The target is the bacterial UPF0102 protein ACD_51C00075G0001.

Target sequence: MTNQGENMARDFLLSKGYEILAMNFRAGQMGEVDIVCRDGDEVVFVEVKMRSGNDFGEPEEAVGLRKLAKIRRVAEIYLSQNRLEKSLWRIDVIAIKNNEIEHITID

Starting minibinder sequence: RRLSRRERRREEERRRRMLEGLLRLLKIELEDLQEAAGKSAAKSGDVADYEERIADYREEIAEVREALQ

Structure prediction before any mutation:
Amino acid sequence: MTNQGENMARDFLLSKGYEILAMNFRAGQMGEVDIVCRDGDEVVFVEVKMRSGNDFGEPEEAVGLRKLAKIRRVAEIYLSQNRLEKSLWRIDVIAIKNNEIEHITID
Amino acid sequence: RRLSRRERRREEERRRRMLEGLLRLLKIELEDLQEAAGKSAAKSGDVADYEERIADYREEIAEVREALQ
């Protein structure tokens, strides 16, 4: 994931009133989530997808069932490490195409 | 302990919203892959890797649609 897409997503989330908790949180070998943030009482784990990269070097692992399962595992680790196991939480995807943002909530 | 009827309904609604979000994501990924496949076909004629990946997404979309029924 490029820093430009992550910066755009961060700025978008900030403009919506979200609080950024972490960028590029890595759970060892389990994986990484691009942005961890808070939307009110909810902890939100955000994956950023650049749709308009225009080279064919997209990561082989797209945002599908396997990627969501990895993000869910990383989320559980983050919540445990920060004593947030009982918090409401969700996964969101921010898809960016030609500087247009689509914010998709996965509950 | 078993879930109340209200808790079960809330859980079912959450699952449905999750599946709807996943369906939208899979459609976005498929759309981008099909666009990339079209460009590759025009440039070099080599689309075999794209065709396999497209088929995988179509299967996942079908599974999610079935789960939503």

All structures here are computed models, so every effect on binding is a prediction rather than a measurement.

The first step swaps Lys39 to Arg in the binder's first helix, where the lysine rests against the target's Phe56. Predicted binding is essentially unchanged, and the starting design remains the reference. The arginine makes no lasting contact, suggesting that the lysine's contributes little.

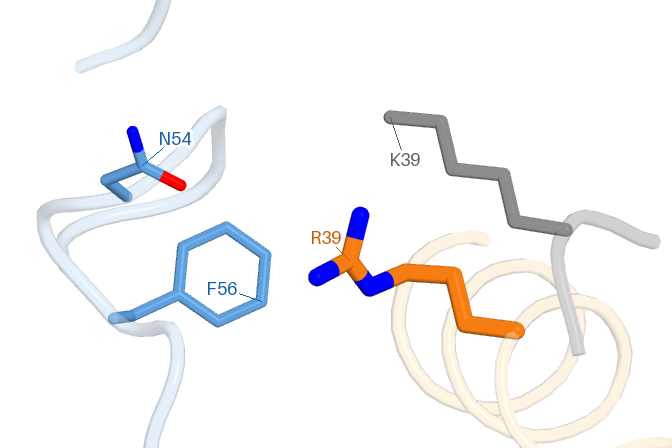
Lys39 to Arg near the target's Asn54 and Phe56, with the old side chain gray, the new one orange and target residues blue. In every panel, a dashed line is a polar contact in that particular model; the description keeps to bonds found in a majority of the models.

The next step combines Leu25 to Ile, Ile28 to Ala, Glu29 to Arg and Glu35 to Trp. Leu25 sits against the target's Val63, Val93, Ile104 and Ile106, and Ile28 against its Arg51. Glu29 and Glu35 form salt bridges with its Lys49 and Lys97, respectively. The variant comes out behind in the prediction and has no reliable placement. Putting a positive charge beside Lys49 is a plausible cause, but no swap is tested alone.

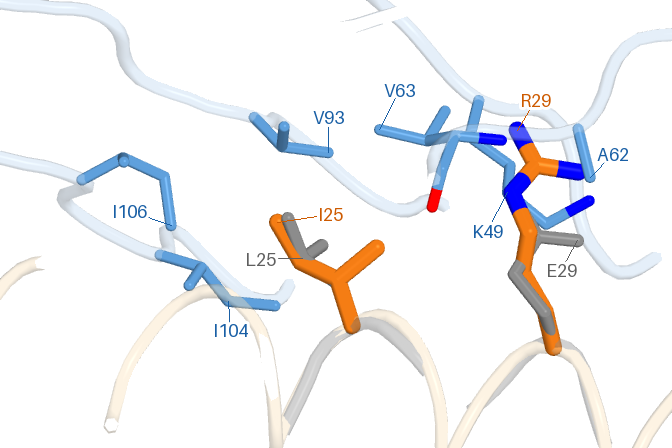
Glu29 to Arg and Leu25 to Ile, overlaid on the earlier pose, with the target's Lys49, Ala62, Val63, Val93, Ile104 and Ile106.

Met18 to Gln, Ile28 to Leu, Ser40 to Ala and Arg53 to Lys follow together. Met18 touches the target's Ile106, Ile28 meets its Arg51 and Ser40 grazes its Phe56, while Arg53, in the second helix, has no partner. Predicted affinity stays about level, and the reference stands. The variant's position is uncertain, so contacts cannot explain the tie.

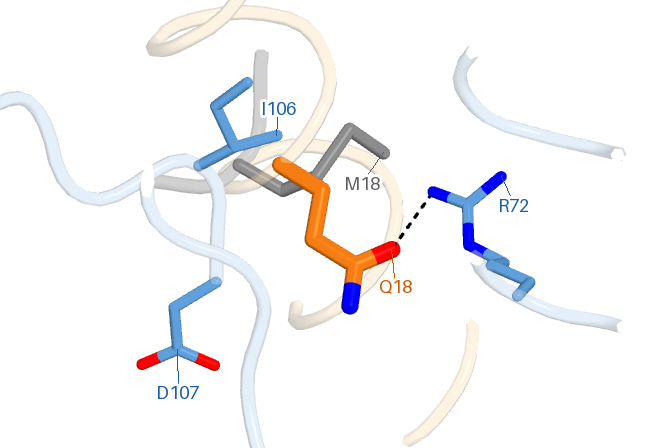
Met18 to Gln beside the target's Arg72, Ile106 and Asp107.

Leu22 to Arg replaces a first-helix side chain that lies against the target's Gly64, Leu65 and Leu68. Predicted binding is far stronger, and this variant becomes the reference. Arg22 only brushes the target's Leu65 and Ile106, and the binder's Lys39 leaves Phe56. These contacts do not account for so large a gain.

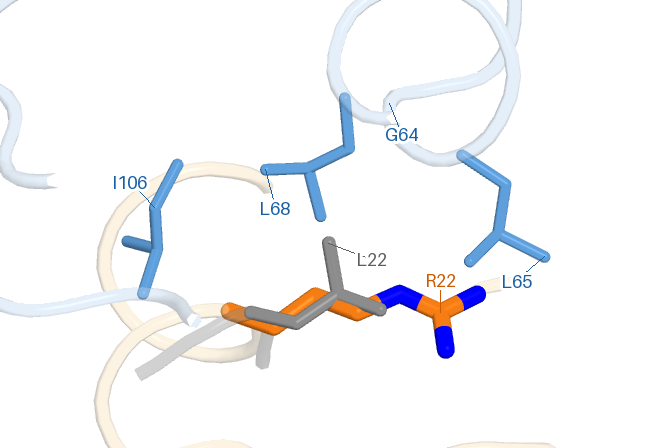
Leu22 to Arg with the target's Gly64, Leu65, Leu68 and Ile106.

One helical turn along, Leu26 to Tyr changes a residue with no steady hold on the target. The swap is predicted to be helpful and is kept. Tyr26 covers the target's loop at Gly64 and Leu65, where glycine's lack of a side chain probably lets a flat ring lie close. The binder's Arg22 also gains a hydrogen bond to the target's Ile106 backbone, although it and Arg17 now approach like charges, the target's Arg72 and Arg90, respectively.

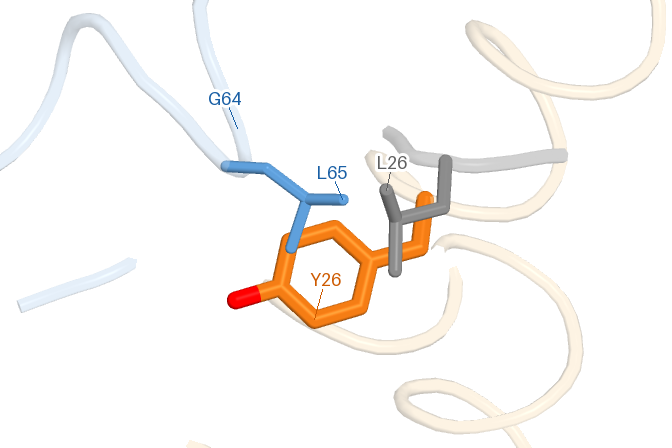
Leu26 to Tyr at the target's Gly64 and Leu65.

Tyr26 to Ser then removes the ring from that loop. The design is predicted to bind worse, so tyrosine stays. Ser26 makes no lasting contact and Arg22 loses its hold on the target's Ile106, though Glu29 gains a salt bridge with the target's Lys49. The ring may both cover the loop and help seat the helix.

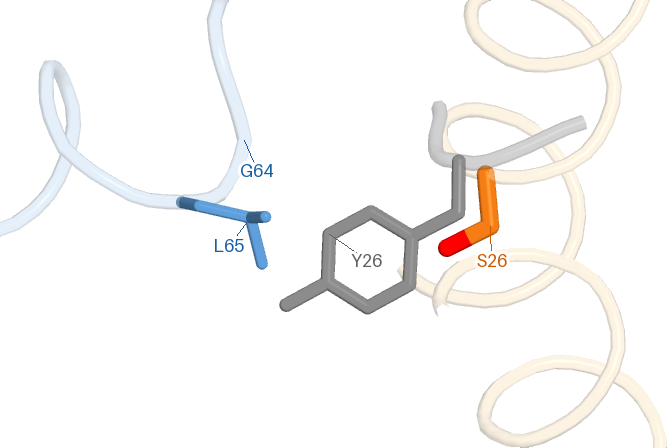
Tyr26 to Ser at the target's Gly64 and Leu65.

Met18 to Val shortens a side chain lying on Ile106 and Asp107, in the target's terminal strand. Predicted affinity increases, and Val18 joins the reference. It keeps the same partners, while the binder's Arg17 lets go of the target's Thr105. A compact nonpolar group may fit here with less loss of freedom than flexible methionine.

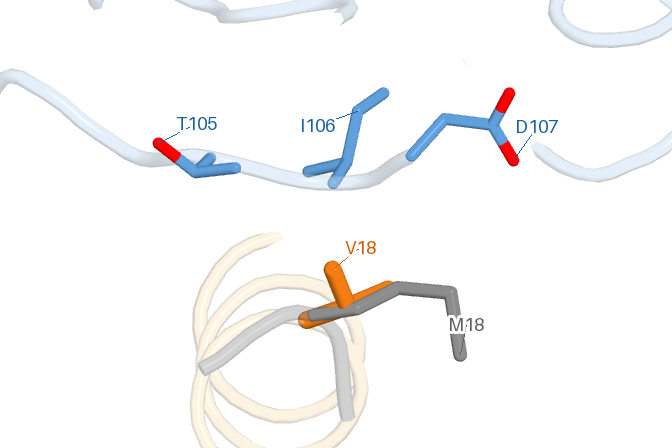
Met18 to Val against the target's Thr105, Ile106 and Asp107.

Asp32 to Arg reverses a first-helix charge that pairs with the target's Lys49 and Arg51. This variant falls far behind in the prediction and is dropped. Arg32 lies against the target's Pro59 and the like-charged Arg51, while Ile28 loses Arg51 and Glu29 loses its hydrogen bond to the target's Gly64 backbone. Trading attraction for repulsion probably unsettles the whole patch.

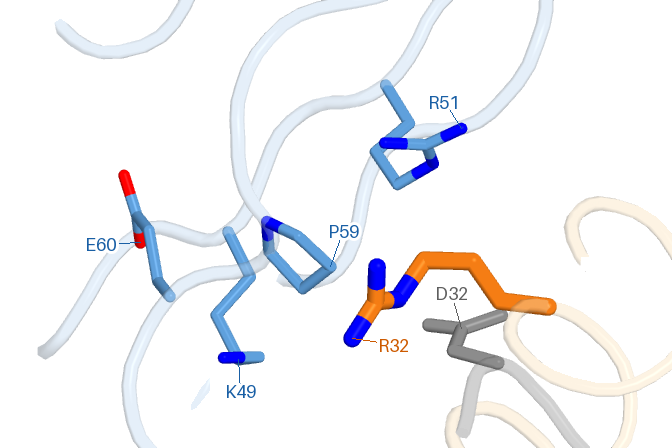
Asp32 to Arg among the target's Lys49, Arg51, Pro59 and Glu60.

Arg14 to Met alters a residue that forms a salt bridge with the target's Glu42 and a hydrogen bond to its Asp107 backbone. The swap is predicted to be harmless but no help, and Arg14 stays. Methionine keeps neither interaction, so they may be worth little, perhaps because water competes for them.

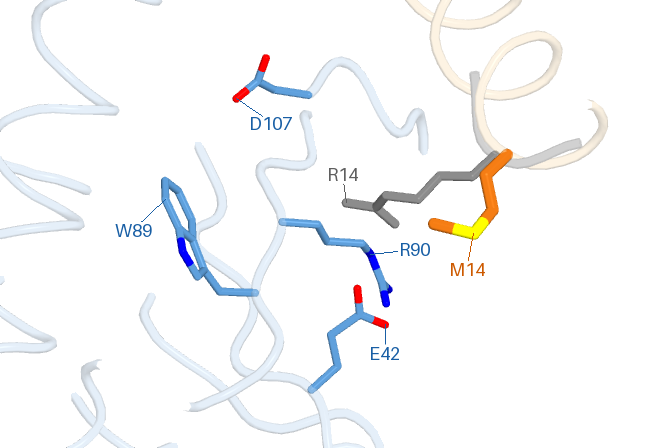
Arg14 to Met near the target's Glu42, Trp89, Arg90 and Asp107.

Ala36 to Thr changes a first-helix position that has no steady partner in the reference. Predicted binding holds about even, and alanine is retained. Threonine finds no partner either, which likely explains the indifference.

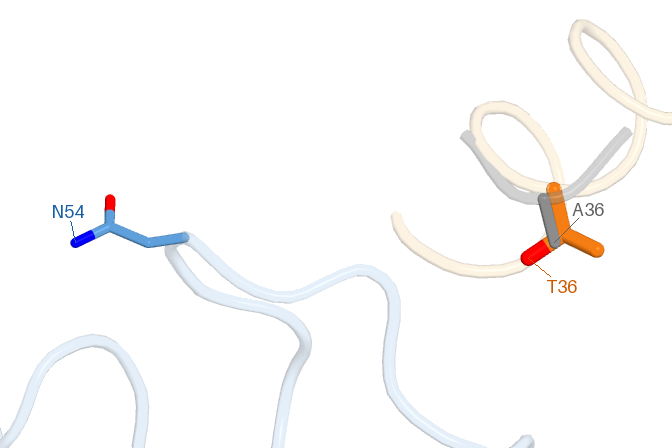
Ala36 to Thr near the target's Asn54.

Val18 to Gln places a polar group where valine meets the target's Ile106 and Asp107. Predicted affinity decreases, and the swap is discarded. Gln18 retains Asp107 but loses Ile106, while the binder's Arg24 settles against the target's Glu102 and Ile104. An amide probably suits the isoleucine's oily surface less well than valine does.

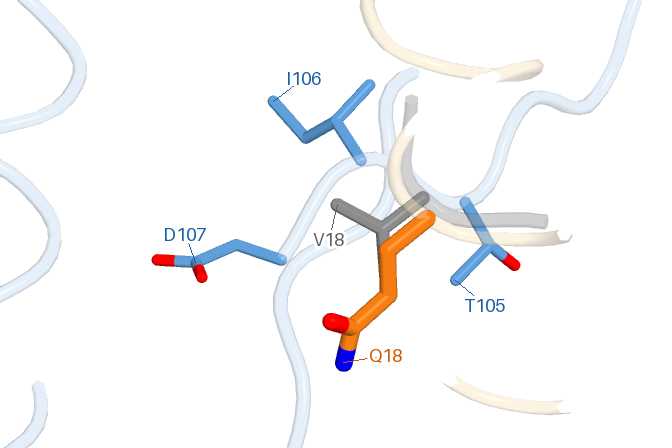
Val18 to Gln beside the target's Thr105, Ile106 and Asp107.

Gly21 to Phe adds a ring where the first helix skims the target's Ile104, Thr105 and Ile106. The swap is predicted to be very harmful, and glycine stays. The binder no longer has a dependable placement, most likely because the helix passes too close to this strand to admit a bulky side chain.

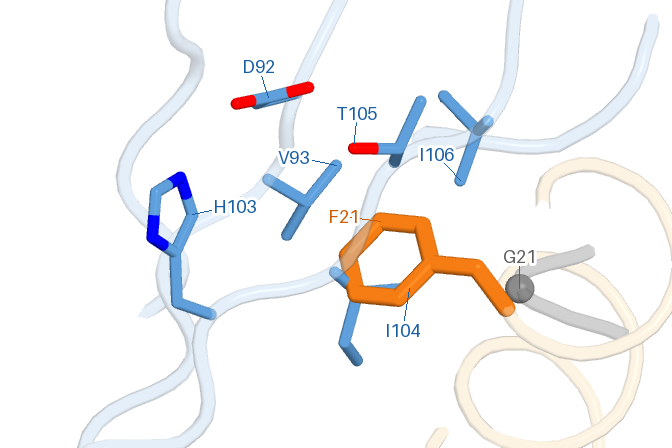
Gly21 to Phe, overlaid on the earlier pose, with the target's Asp92, Val93 and His103 through Ile106.

Another step combines Arg5 to Pro and Lys27 to Gln in the first helix with Asp56 to Glu and Glu60 to Ala in the second. Of the old residues, only Glu60 touches the target, at Leu65. The variant comes out ahead in the prediction, and all four swaps enter the reference. Glu56 forms a salt bridge with the target's Arg66, Ala60 grazes its Leu65, and Pro5 and Gln27 make no lasting contact. Glutamate's longer reach may help, but its share cannot be separated from the others.

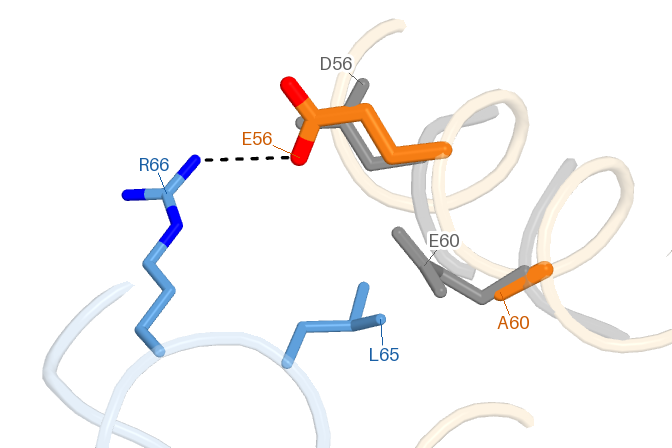
Asp56 to Glu and Glu60 to Ala by the target's Leu65 and Arg66.

Val18 to Gln is tried on this new reference, where valine still lies on the target's Ile106 and Asp107. Predicted binding is again weaker, so Val18 remains. This time glutamine keeps both partners and hydrogen-bonds to the Asp107 backbone, and the binder's Tyr57 gains the target's Ala62. The added contacts may not repay the cost of stripping water from an amide.

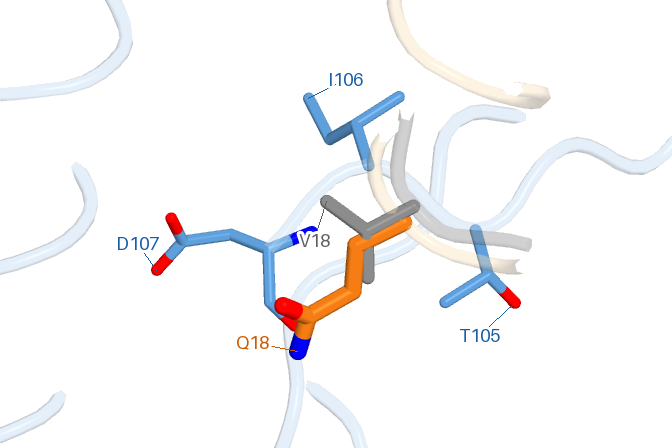
Val18 to Gln with the target's Thr105, Ile106 and Asp107.

Arg24 to Tyr, Tyr26 to Asn, Tyr50 to Trp and Arg53 to Tyr span both helices. Arg24 pairs with the target's Glu102 near its Arg51, Tyr26 covers its Gly64 and Leu65, Tyr50 rests on its Pro59, and Arg53 lies against its like-charged Arg66. The combination is predicted to bind worse and is set aside. Tyr24 hydrogen-bonds to Glu102, Trp50 shifts to the target's Phe56, Tyr53 touches Pro59 and Arg66, and Asn26 scarcely reaches the loop. Losing the ring at position 26 echoes the serine result, though any of the swaps could contribute.

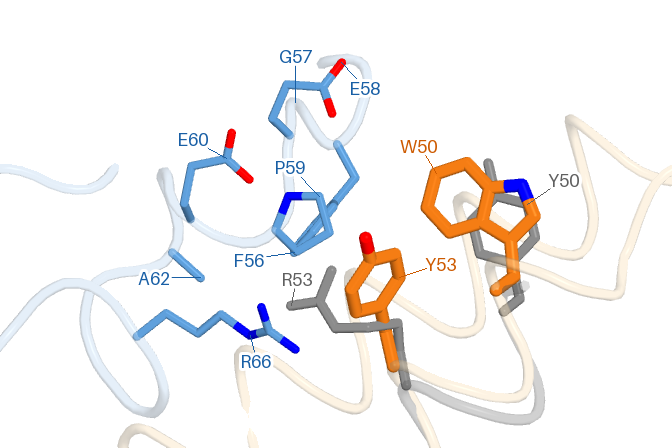
Arg53 to Tyr and Tyr50 to Trp along the target's Phe56 through Glu60, Ala62 and Arg66.

Ala36 to Phe enlarges a side chain that still has no target partner. Predicted affinity is about the same, and the reference is unchanged. Phe36 lies on the target's Gly57, Glu58 and Pro59, and the binder's Arg53 turns from Arg66 to a salt bridge with Glu58. These added contacts bring no clear gain, for reasons the model leaves open.

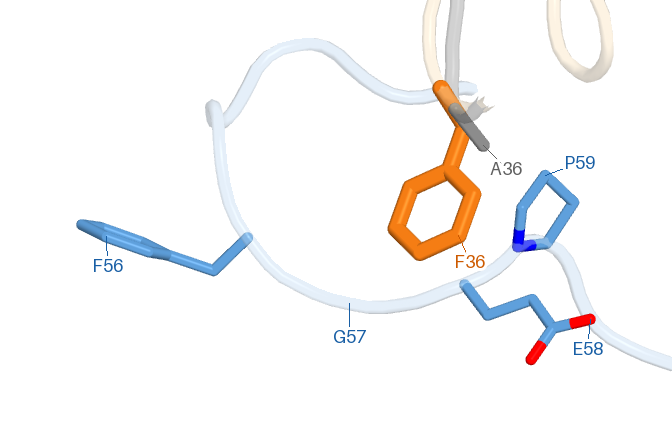
Ala36 to Phe beside the target's Phe56, Gly57, Glu58 and Pro59.

The best design overall carries Pro5, Val18, Arg22, Tyr26, Gln27, Glu56 and Ala60. It is predicted to bind far better than the start, with a confidently modeled interface.

Final sequence: RRLSPRERRREEERRRRVLEGRLRLYQIELEDLQEAAGKSAAKSGDVADYEERIAEYREAIAEVREALQ

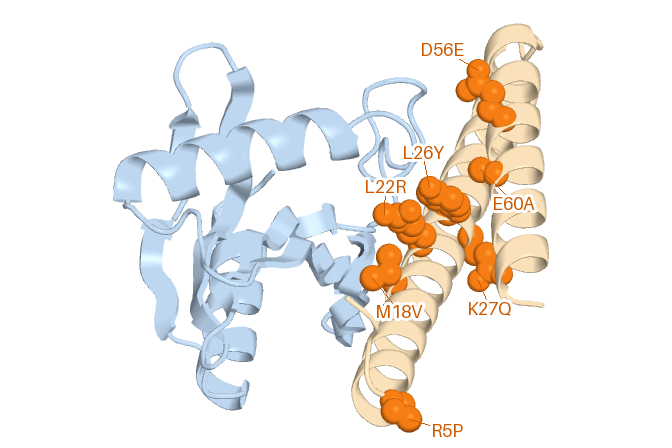
The final complex, with the target pale blue, the binder pale orange and side chains that differ from the start as orange spheres.

The predictions favor a first helix that fits closely between the target's terminal strand and its Gly64 loop. They favor compact, nonpolar valine at binder position 18, glycine at 21 and an aromatic ring at 26. Arginine is strongly preferred to leucine at 22, and in the final model it holds the target's Ile106 backbone and pairs with Asp107. Leu25, never swapped alone, sits against the target's Val63, Val93 and Ile106.

The target's Lys49 and Arg51 appear to want acidic partners, supplied by the binder's Glu29, Glu31 and Asp32, with the clearest evidence at 32. On the second helix, Tyr50, Glu56 and Tyr57 meet the target's Pro59, Arg66 and Leu65, respectively, though their individual worth is untested. Binder positions 14, 36 and 39 tolerate the swaps tried. The predictions argue against bulk at 21, positive charge at 32, glutamine in place of valine at 18 and a small polar residue at 26.